Ranking variants of a minibinder against a DUF600 family protein

The surface this binder covers is a stretch of beta strands and the loops around them, on a DUF600 family protein from a Clostridiaceae bacterium. Glycines, an alanine and a valine lie among tyrosines and charged side chains. The binder, 65 residues long, meets them with strands and loops of its own.

The target sequence is: MFDDQLLYTWATCELAGYRKGYITVKLDFKTNVLSWKDSNYWFNNFVRGLPKSQMKPLYDVISRFVEEYRDKSYETMETPQLYVWNVQVSDDNNNTLELSGYDTDSEIWQELVEAIEKAGHRDFKL

The starting binder is: PVRVRAYGHPDLRVRIADLPNPEREGNRIYAIISLREKDGSERPYYLYVIFEPDGSARAFLFRAN

Folding the sequences together gives this model.
């Protein structure tokens, strides 16, 4: 545990593409564990303990992502959206917040992708 | 029923047997379904179901228009 006062104790980050599969990354911030599931390469799924130096950046970018998106609306989108992301966070009492969206080109999404790829040593893309 | 991961429809569950004109490809199923939005309009979505090796299903919705 890299911080004694964590707002979130776990998170899930997921990217899915129509006819492209999905990748789900689960993070436990109390135990510093990352798990990786890729629907296109299920034999390569893994669970790995990470150093605090890698978990802290993930926690920080996820926290900023949640604050940016917790009140965002997509009601006016008018074009096909063939990717969907899902981000879930929870505190220590399982009070969960689930967010979903279609935009994969925002700055904070790209920061999240980079942090995930660095931690998992895998491309987080479909 | 399978829970569907989608923006705007957080509690959506689908029965695969009830899907209109499903296309199956290996461990994956595709369909187009219509859902009613908050404003009362109906909107088409691509439904994509993936069966994992343990037999469980994951389902996702994508905007078709």
């Amino acid at each position: 545990m890299f911080d004694d006062q964590l707002l979130y104790t776990w998170a899930t980050c997921e990217l899915a593409g129509y006819r492209k599969g999905y990748i789900t990354v689960k993070l436990d911030f109390k135990t510093n564990v990352l798990s990786w599931k890729d629907s296109n390469y299920w034999f390569n799924n893994f669970v790995r303990g990470l150093p605090k130096s890698q978990m802290k950046p993930l926690y920080d970018v996820i926290s900023r992502f949640v604050e940016e998106y917790r009140d965002k609306s997509y009601e006016t989108m008018e074009t096909p959206q063939l990717y969907v992301w899902n981000v879930q966070v929870s505190d220590d009492n399982n009070n969960t917040l689930e967010l979903s969206g279609y935009d994969t080109d925002s700055e904070i999404w790209q920061e999240l992708v980079e942090a995930i790829e660095k931690a998992g040593h895998r491309d987080f893309k479909l | 029923p399978v829970r569907v991961r989608a923006y705007g429809h957080p509690d959506l569950r689908v029965r695969i047997a009830d899907l209109p004109n499903p296309e199956r490809e290996g461990n994956r199923i595709y369909a187009i379904i219509s859902l009613r939005e908050k404003d009362g309009s109906e909107r088409p979505y691509y439904l994509y179901v993936i069966f994992e090796p343990d037999g469980s299903a994951r389902a996702f919705l994508f905007r078709a228009n």

Nothing here is measured in a lab: the structures are predicted, and every effect is judged by computation. Each mutant is built on the best design so far, called the reference, and compared with it. At first, the reference is the starting binder.

What does Y46Q do in the binder's third strand? Computed binding goes down, so the tyrosine stays. Tyr46 rests against the target's Tyr18 and Leu82, while glutamine reaches only Tyr18. A flexible polar side chain probably covers these two loop residues less well than a ring does.

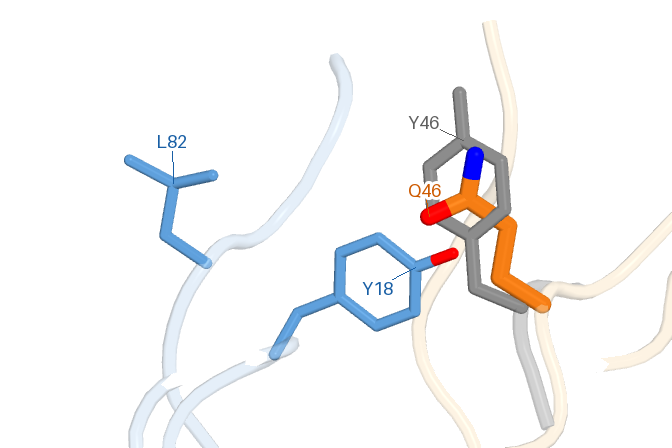
Y46Q, with the old side chain in gray, the new one in orange and the target's Tyr18 and Leu82 in blue. Here and below, any dashes link polar atoms that lie close in one sampled model; the text goes by what most predictions agree on, which may be fewer bonds.

How about L61A, in the fourth strand? Computed binding goes up, and this mutant becomes the reference. Leu61 only grazes the target's Val84 and Tyr102, whereas Ala61 makes a backbone hydrogen bond to Tyr102. The smaller side chain may let the main chain settle closer to the target.

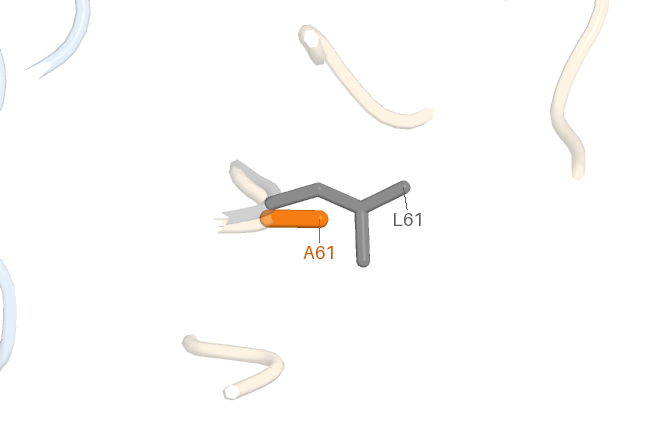
L61A, with no target residue near enough to draw.

What happens with I50V, in the third strand? Computed binding holds about level, and the reference keeps isoleucine. Ile50 touches the target's Gly21 and Tyr22. Valine, one carbon smaller, retains only Tyr22, which suggests that the Gly21 contact adds little.

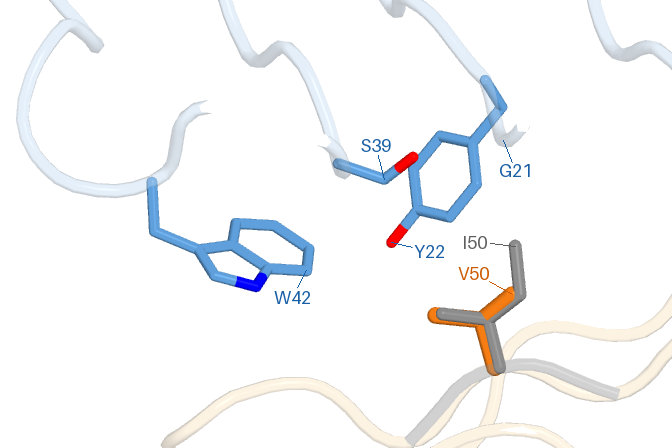
I50V beside the target's Gly21, Tyr22, Ser39 and Trp42.

And R58F, in the fourth strand? This lowers computed binding and is set aside. Both side chains lie against the target's Tyr22, but only arginine forms a salt bridge with its Glu14. That pairing seems worth more than relief from the like charge of the target's nearby Lys37.

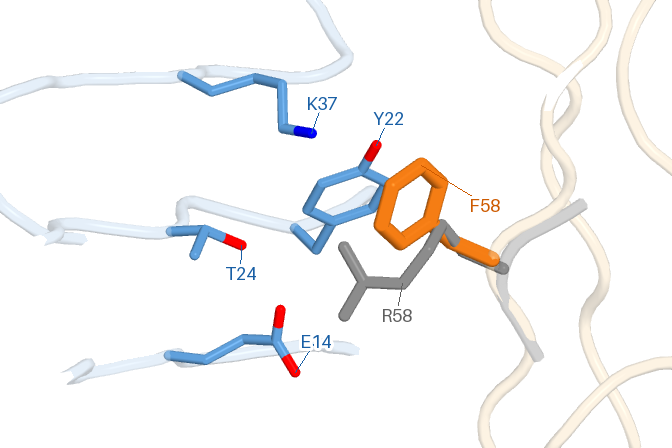
R58F with the target's Glu14, Tyr22, Thr24 and Lys37.

How does E52Y fare in the third strand? Computed binding drops sharply, so glutamate remains. Glu52 makes a hydrogen bond to the target's Tyr22 and a salt bridge to Lys37, and it touches Trp42. Tyrosine contacts all three but makes neither polar bond, and packing alone is apparently a poor replacement.

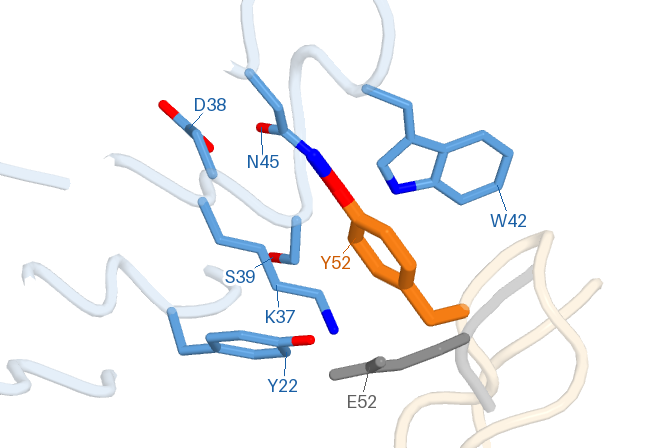
E52Y among target residues including Tyr22, Lys37 and Trp42.

What is the effect of F60V, in the fourth strand? Computed binding goes down, and phenylalanine is retained. Its ring spreads over the target's Glu14, Ala16, Tyr22 and Val84, while valine meets only Ala16. The small target alanine likely leaves a hollow that takes a large side chain to fill.

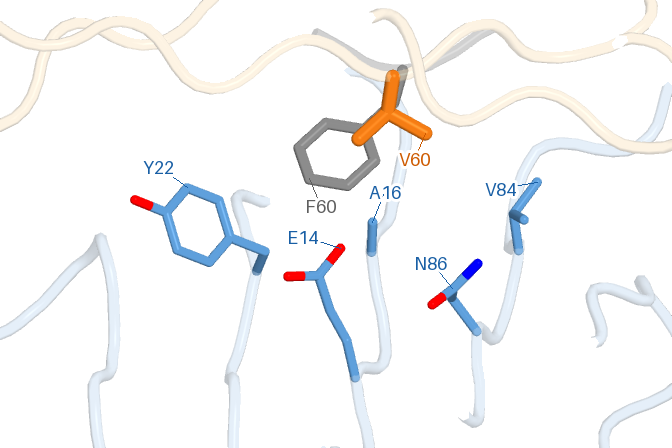
F60V with the target's Glu14, Ala16, Tyr22, Val84 and Asn86.

What comes of pairing F51N, in the third strand, with A64Y, near the binder's C terminus? Computed binding decreases, and neither is kept. Position 51 gives up a faint contact with the target's Trp42, while position 64 only brushes its Pro80 before and after. These marginal contacts don't explain the result, and the two effects cannot be separated.

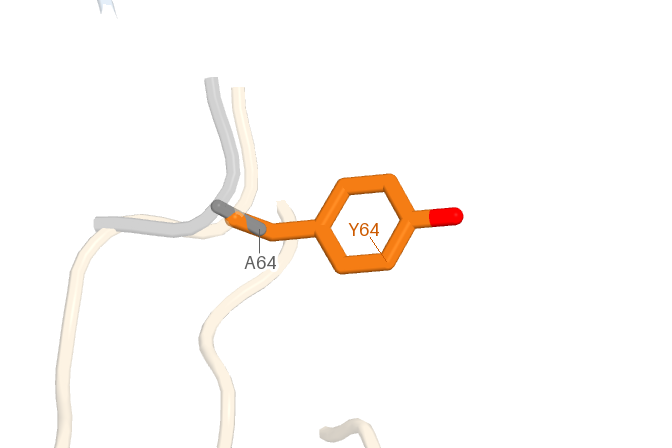
A64Y, with no target residue close enough to appear.

Back at binder position 46, what does Y46V do? Computed binding falls, leaving the reference unchanged. Like glutamine, valine holds on to the target's Tyr18 and loses Leu82. Backbone hydrogen bonds from the binder's Ala61 and Arg63 also disappear. Being hydrophobic seems insufficient here without the reach to span both target residues.

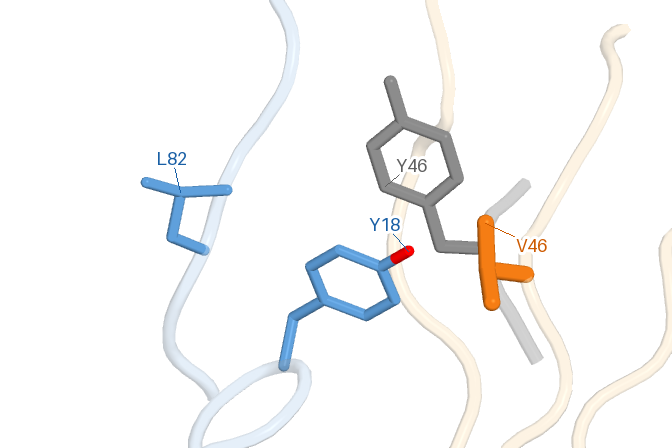
Y46V next to the target's Tyr18 and Leu82.

What about A61I, in the fourth strand? Computed binding goes down, and alanine stays. Isoleucine behaves like the original leucine, skimming the target's Val84 and Tyr102 without the backbone hydrogen bond to Tyr102. All three residues tried here fit the idea that bulk keeps the main chain from approaching.

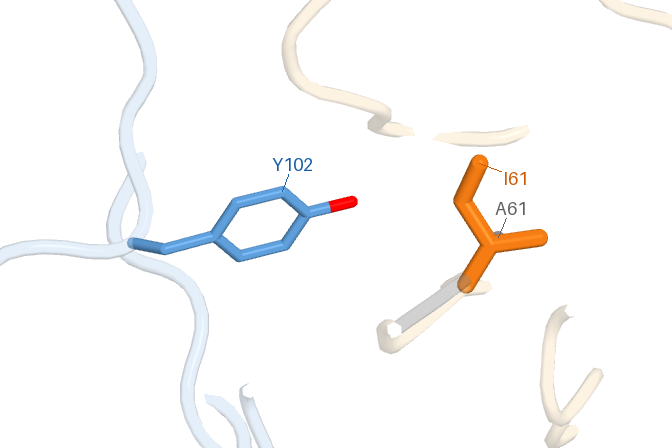
A61I beside the target's Tyr102.

Does G8H, in an early binder loop, make a difference? It brings computed binding down and is dropped. Gly8 sits just within reach of the target's Tyr74 and Ser100, and histidine finds no lasting contact. The binder's neighboring Tyr7 also loses its hydrogen bonds to the target backbone, so glycine may permit a loop shape that histidine disturbs.

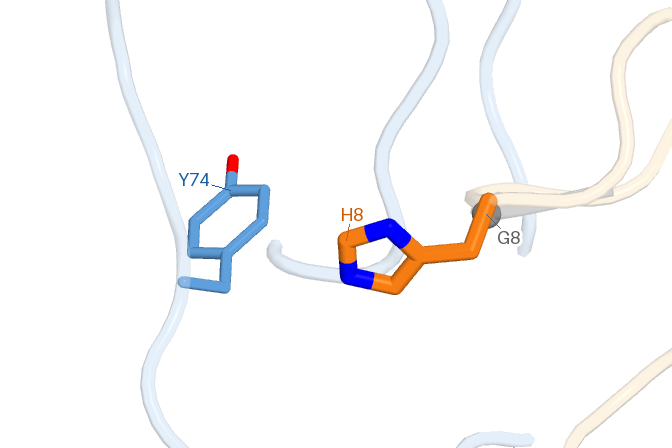
G8H near the target's Tyr74.

What if Y7T, in the same loop, comes with E37W, in the second strand? Computed binding declines, and the reference stands. Threonine keeps Tyr7's contacts with the target's Tyr74, Ser100 and Tyr102 and adds a backbone hydrogen bond to Tyr102, but loses Gly101 and the bonds to the Ser73 and Glu75 backbone. The new tryptophan leans on the target's Glu75, whereas Glu37 hardly reaches the target. Either substitution could be responsible.

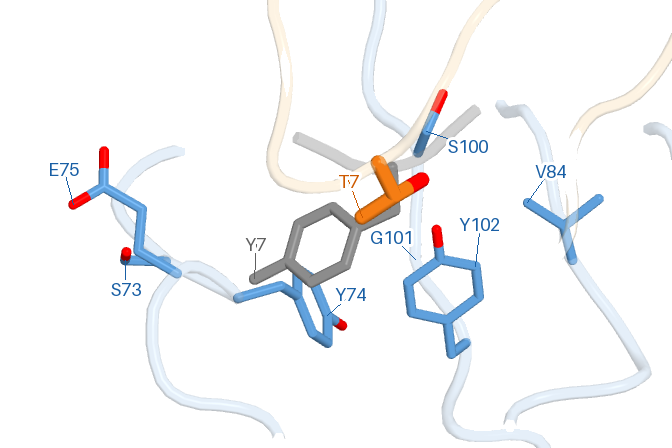
Y7T with target residues including Ser73, Tyr74, Glu75, Gly101 and Tyr102.

How do R28S, in the second strand, and F60L, in the fourth, work out together? Computed binding goes down steeply, and both are discarded. Serine loses Arg28's hydrogen bonds to the target's Asn40 and the backbone of Ser39. Leucine touches only the target's Ala16, where Phe60 also covers Glu14, Tyr22 and Val84. That echoes F60V, but two sites change at once, so the share of each is unknown.

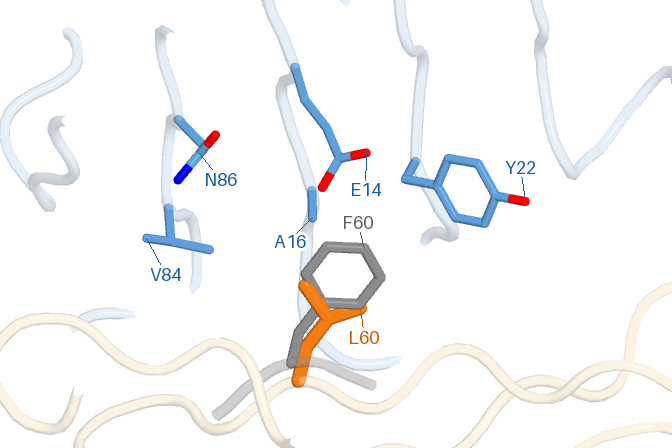
F60L among the target's Glu14, Ala16, Tyr22, Val84 and Asn86.

What does Y7P do in the early loop? Computed binding rises, making this the new reference. Proline gives up tyrosine's hydrogen bonds to the target backbone, but keeps the contacts with the target's Tyr74, Ser100, Gly101 and Tyr102 and adds Val84. Its compact ring may fit this patch closely while stiffening the loop, which threonine would not do to the same degree.

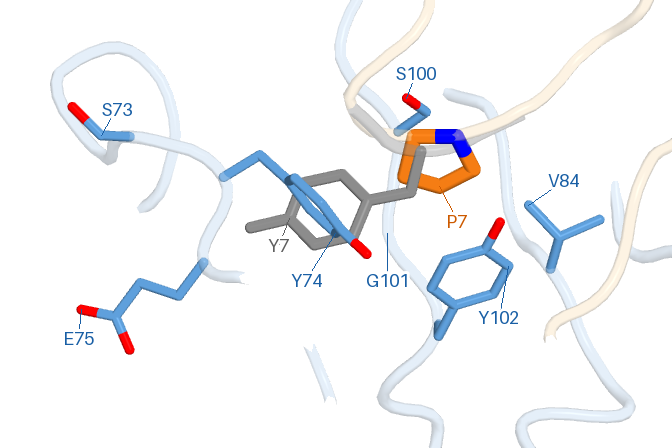
Y7P with target residues including Tyr74, Val84, Ser100, Gly101 and Tyr102.

How does Y46V behave with the binder's Pro7 in place? Computed binding goes down again, and tyrosine stays. Valine once more keeps the target's Tyr18 and misses Leu82. A salt bridge appears between the binder's Glu25 and the target's Arg19, but evidently does not compensate.

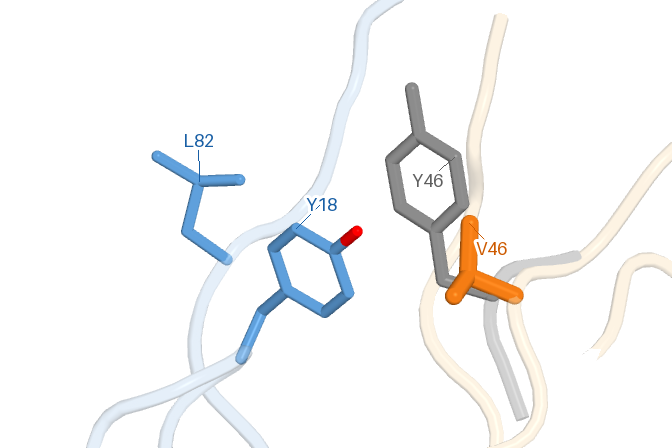
Y46V with the target's Tyr18 and Leu82.

And Y46F, at the same position? Computed binding is essentially unchanged, so the reference remains. Phenylalanine spans the target's Tyr18 and Leu82 just as tyrosine does. Taken with glutamine and valine, this suggests that the ring matters and the hydroxyl is dispensable.

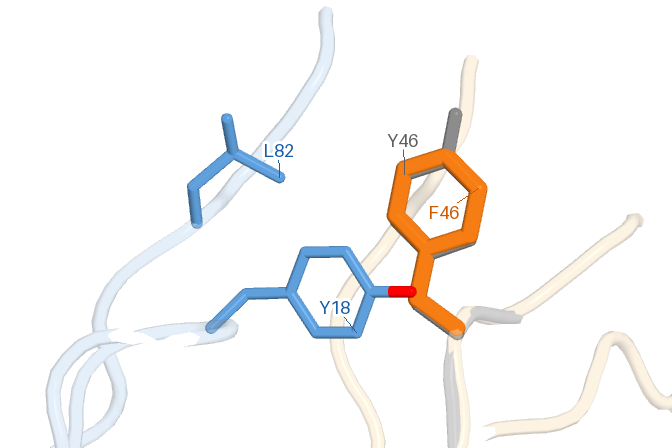
Y46F beside the target's Tyr18 and Leu82.

What follows from R28K, in the second strand? Computed binding stays about where it is, and arginine is kept. Lysine has no lasting target contact, forfeiting the hydrogen bonds to the target's Ser39 backbone and Asn40. Those bonds seem to count for little, which hints, without proving it, that F60L weighs more in the earlier pair.

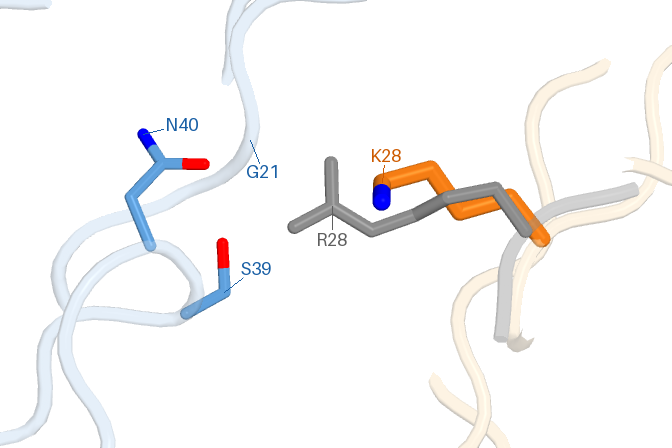
R28K near the target's Gly21, Ser39 and Asn40.

What about Y48M, in the third strand, together with R63P, in the fourth? Computed binding goes up, and both enter the reference. Methionine still lies on the target's Gly17, Tyr18 and Gly21, but loses the Arg19 contact and the hydrogen bonds to the Lys20 and Gly21 backbone. Proline keeps the main-chain hydrogen bond with the target's Gln81 and the packing against Gln81 and Tyr102, while the binder's Arg43 takes over Arg63's bond to the target's Met77 backbone. Proline may steady the strand's end, but the contacts do not clearly explain the gain, and neither substitution can be credited alone.

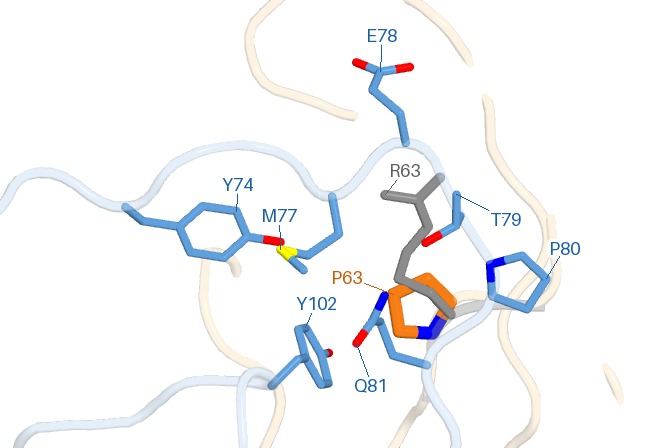
R63P with target residues including Met77, Pro80, Gln81 and Tyr102.

This mutant is the best overall. It carries Y7P, Y48M, L61A and R63P, its computed binding is far above that of the start, and its interface is predicted with confidence.

Its sequence is: PVRVRAPGHPDLRVRIADLPNPEREGNRIYAIISLREKDGSERPYYLMVIFEPDGSARAFAFPAN

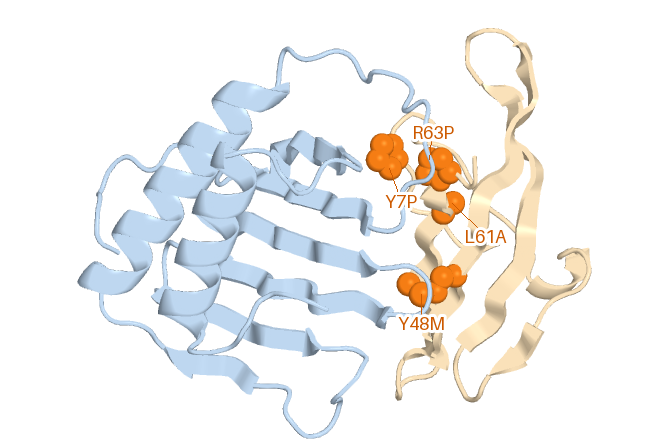
The whole final complex, with the target in pale blue, the binder in pale orange and the side chains that differ from the start as orange spheres.

What does this target want from a binder? The predictions favor aromatic rings over its nonpolar patches: tyrosine or phenylalanine at binder position 46 to span the target's Tyr18 and Leu82, and phenylalanine at 60 over its Ala16. The binder's Phe62 also makes broad contact, though no mutant tests it. Beside these rings, the predictions favor matched charges, with the binder's Glu52 facing the target's Lys37 and the binder's Arg58 facing the target's Glu14.

Near the target's Tyr102, they favor compact binder residues: proline at 7, with glycine next to it at 8, and alanine at 61. Methionine at 48 and proline at 63 are supported only as a pair, while valine at 50 and lysine at 28 are tolerated. The changes to avoid, by these predictions, are shrinking the rings at 46 or 60, replacing the charges at 52 or 58 with aromatics, and adding bulk at 8 or 61.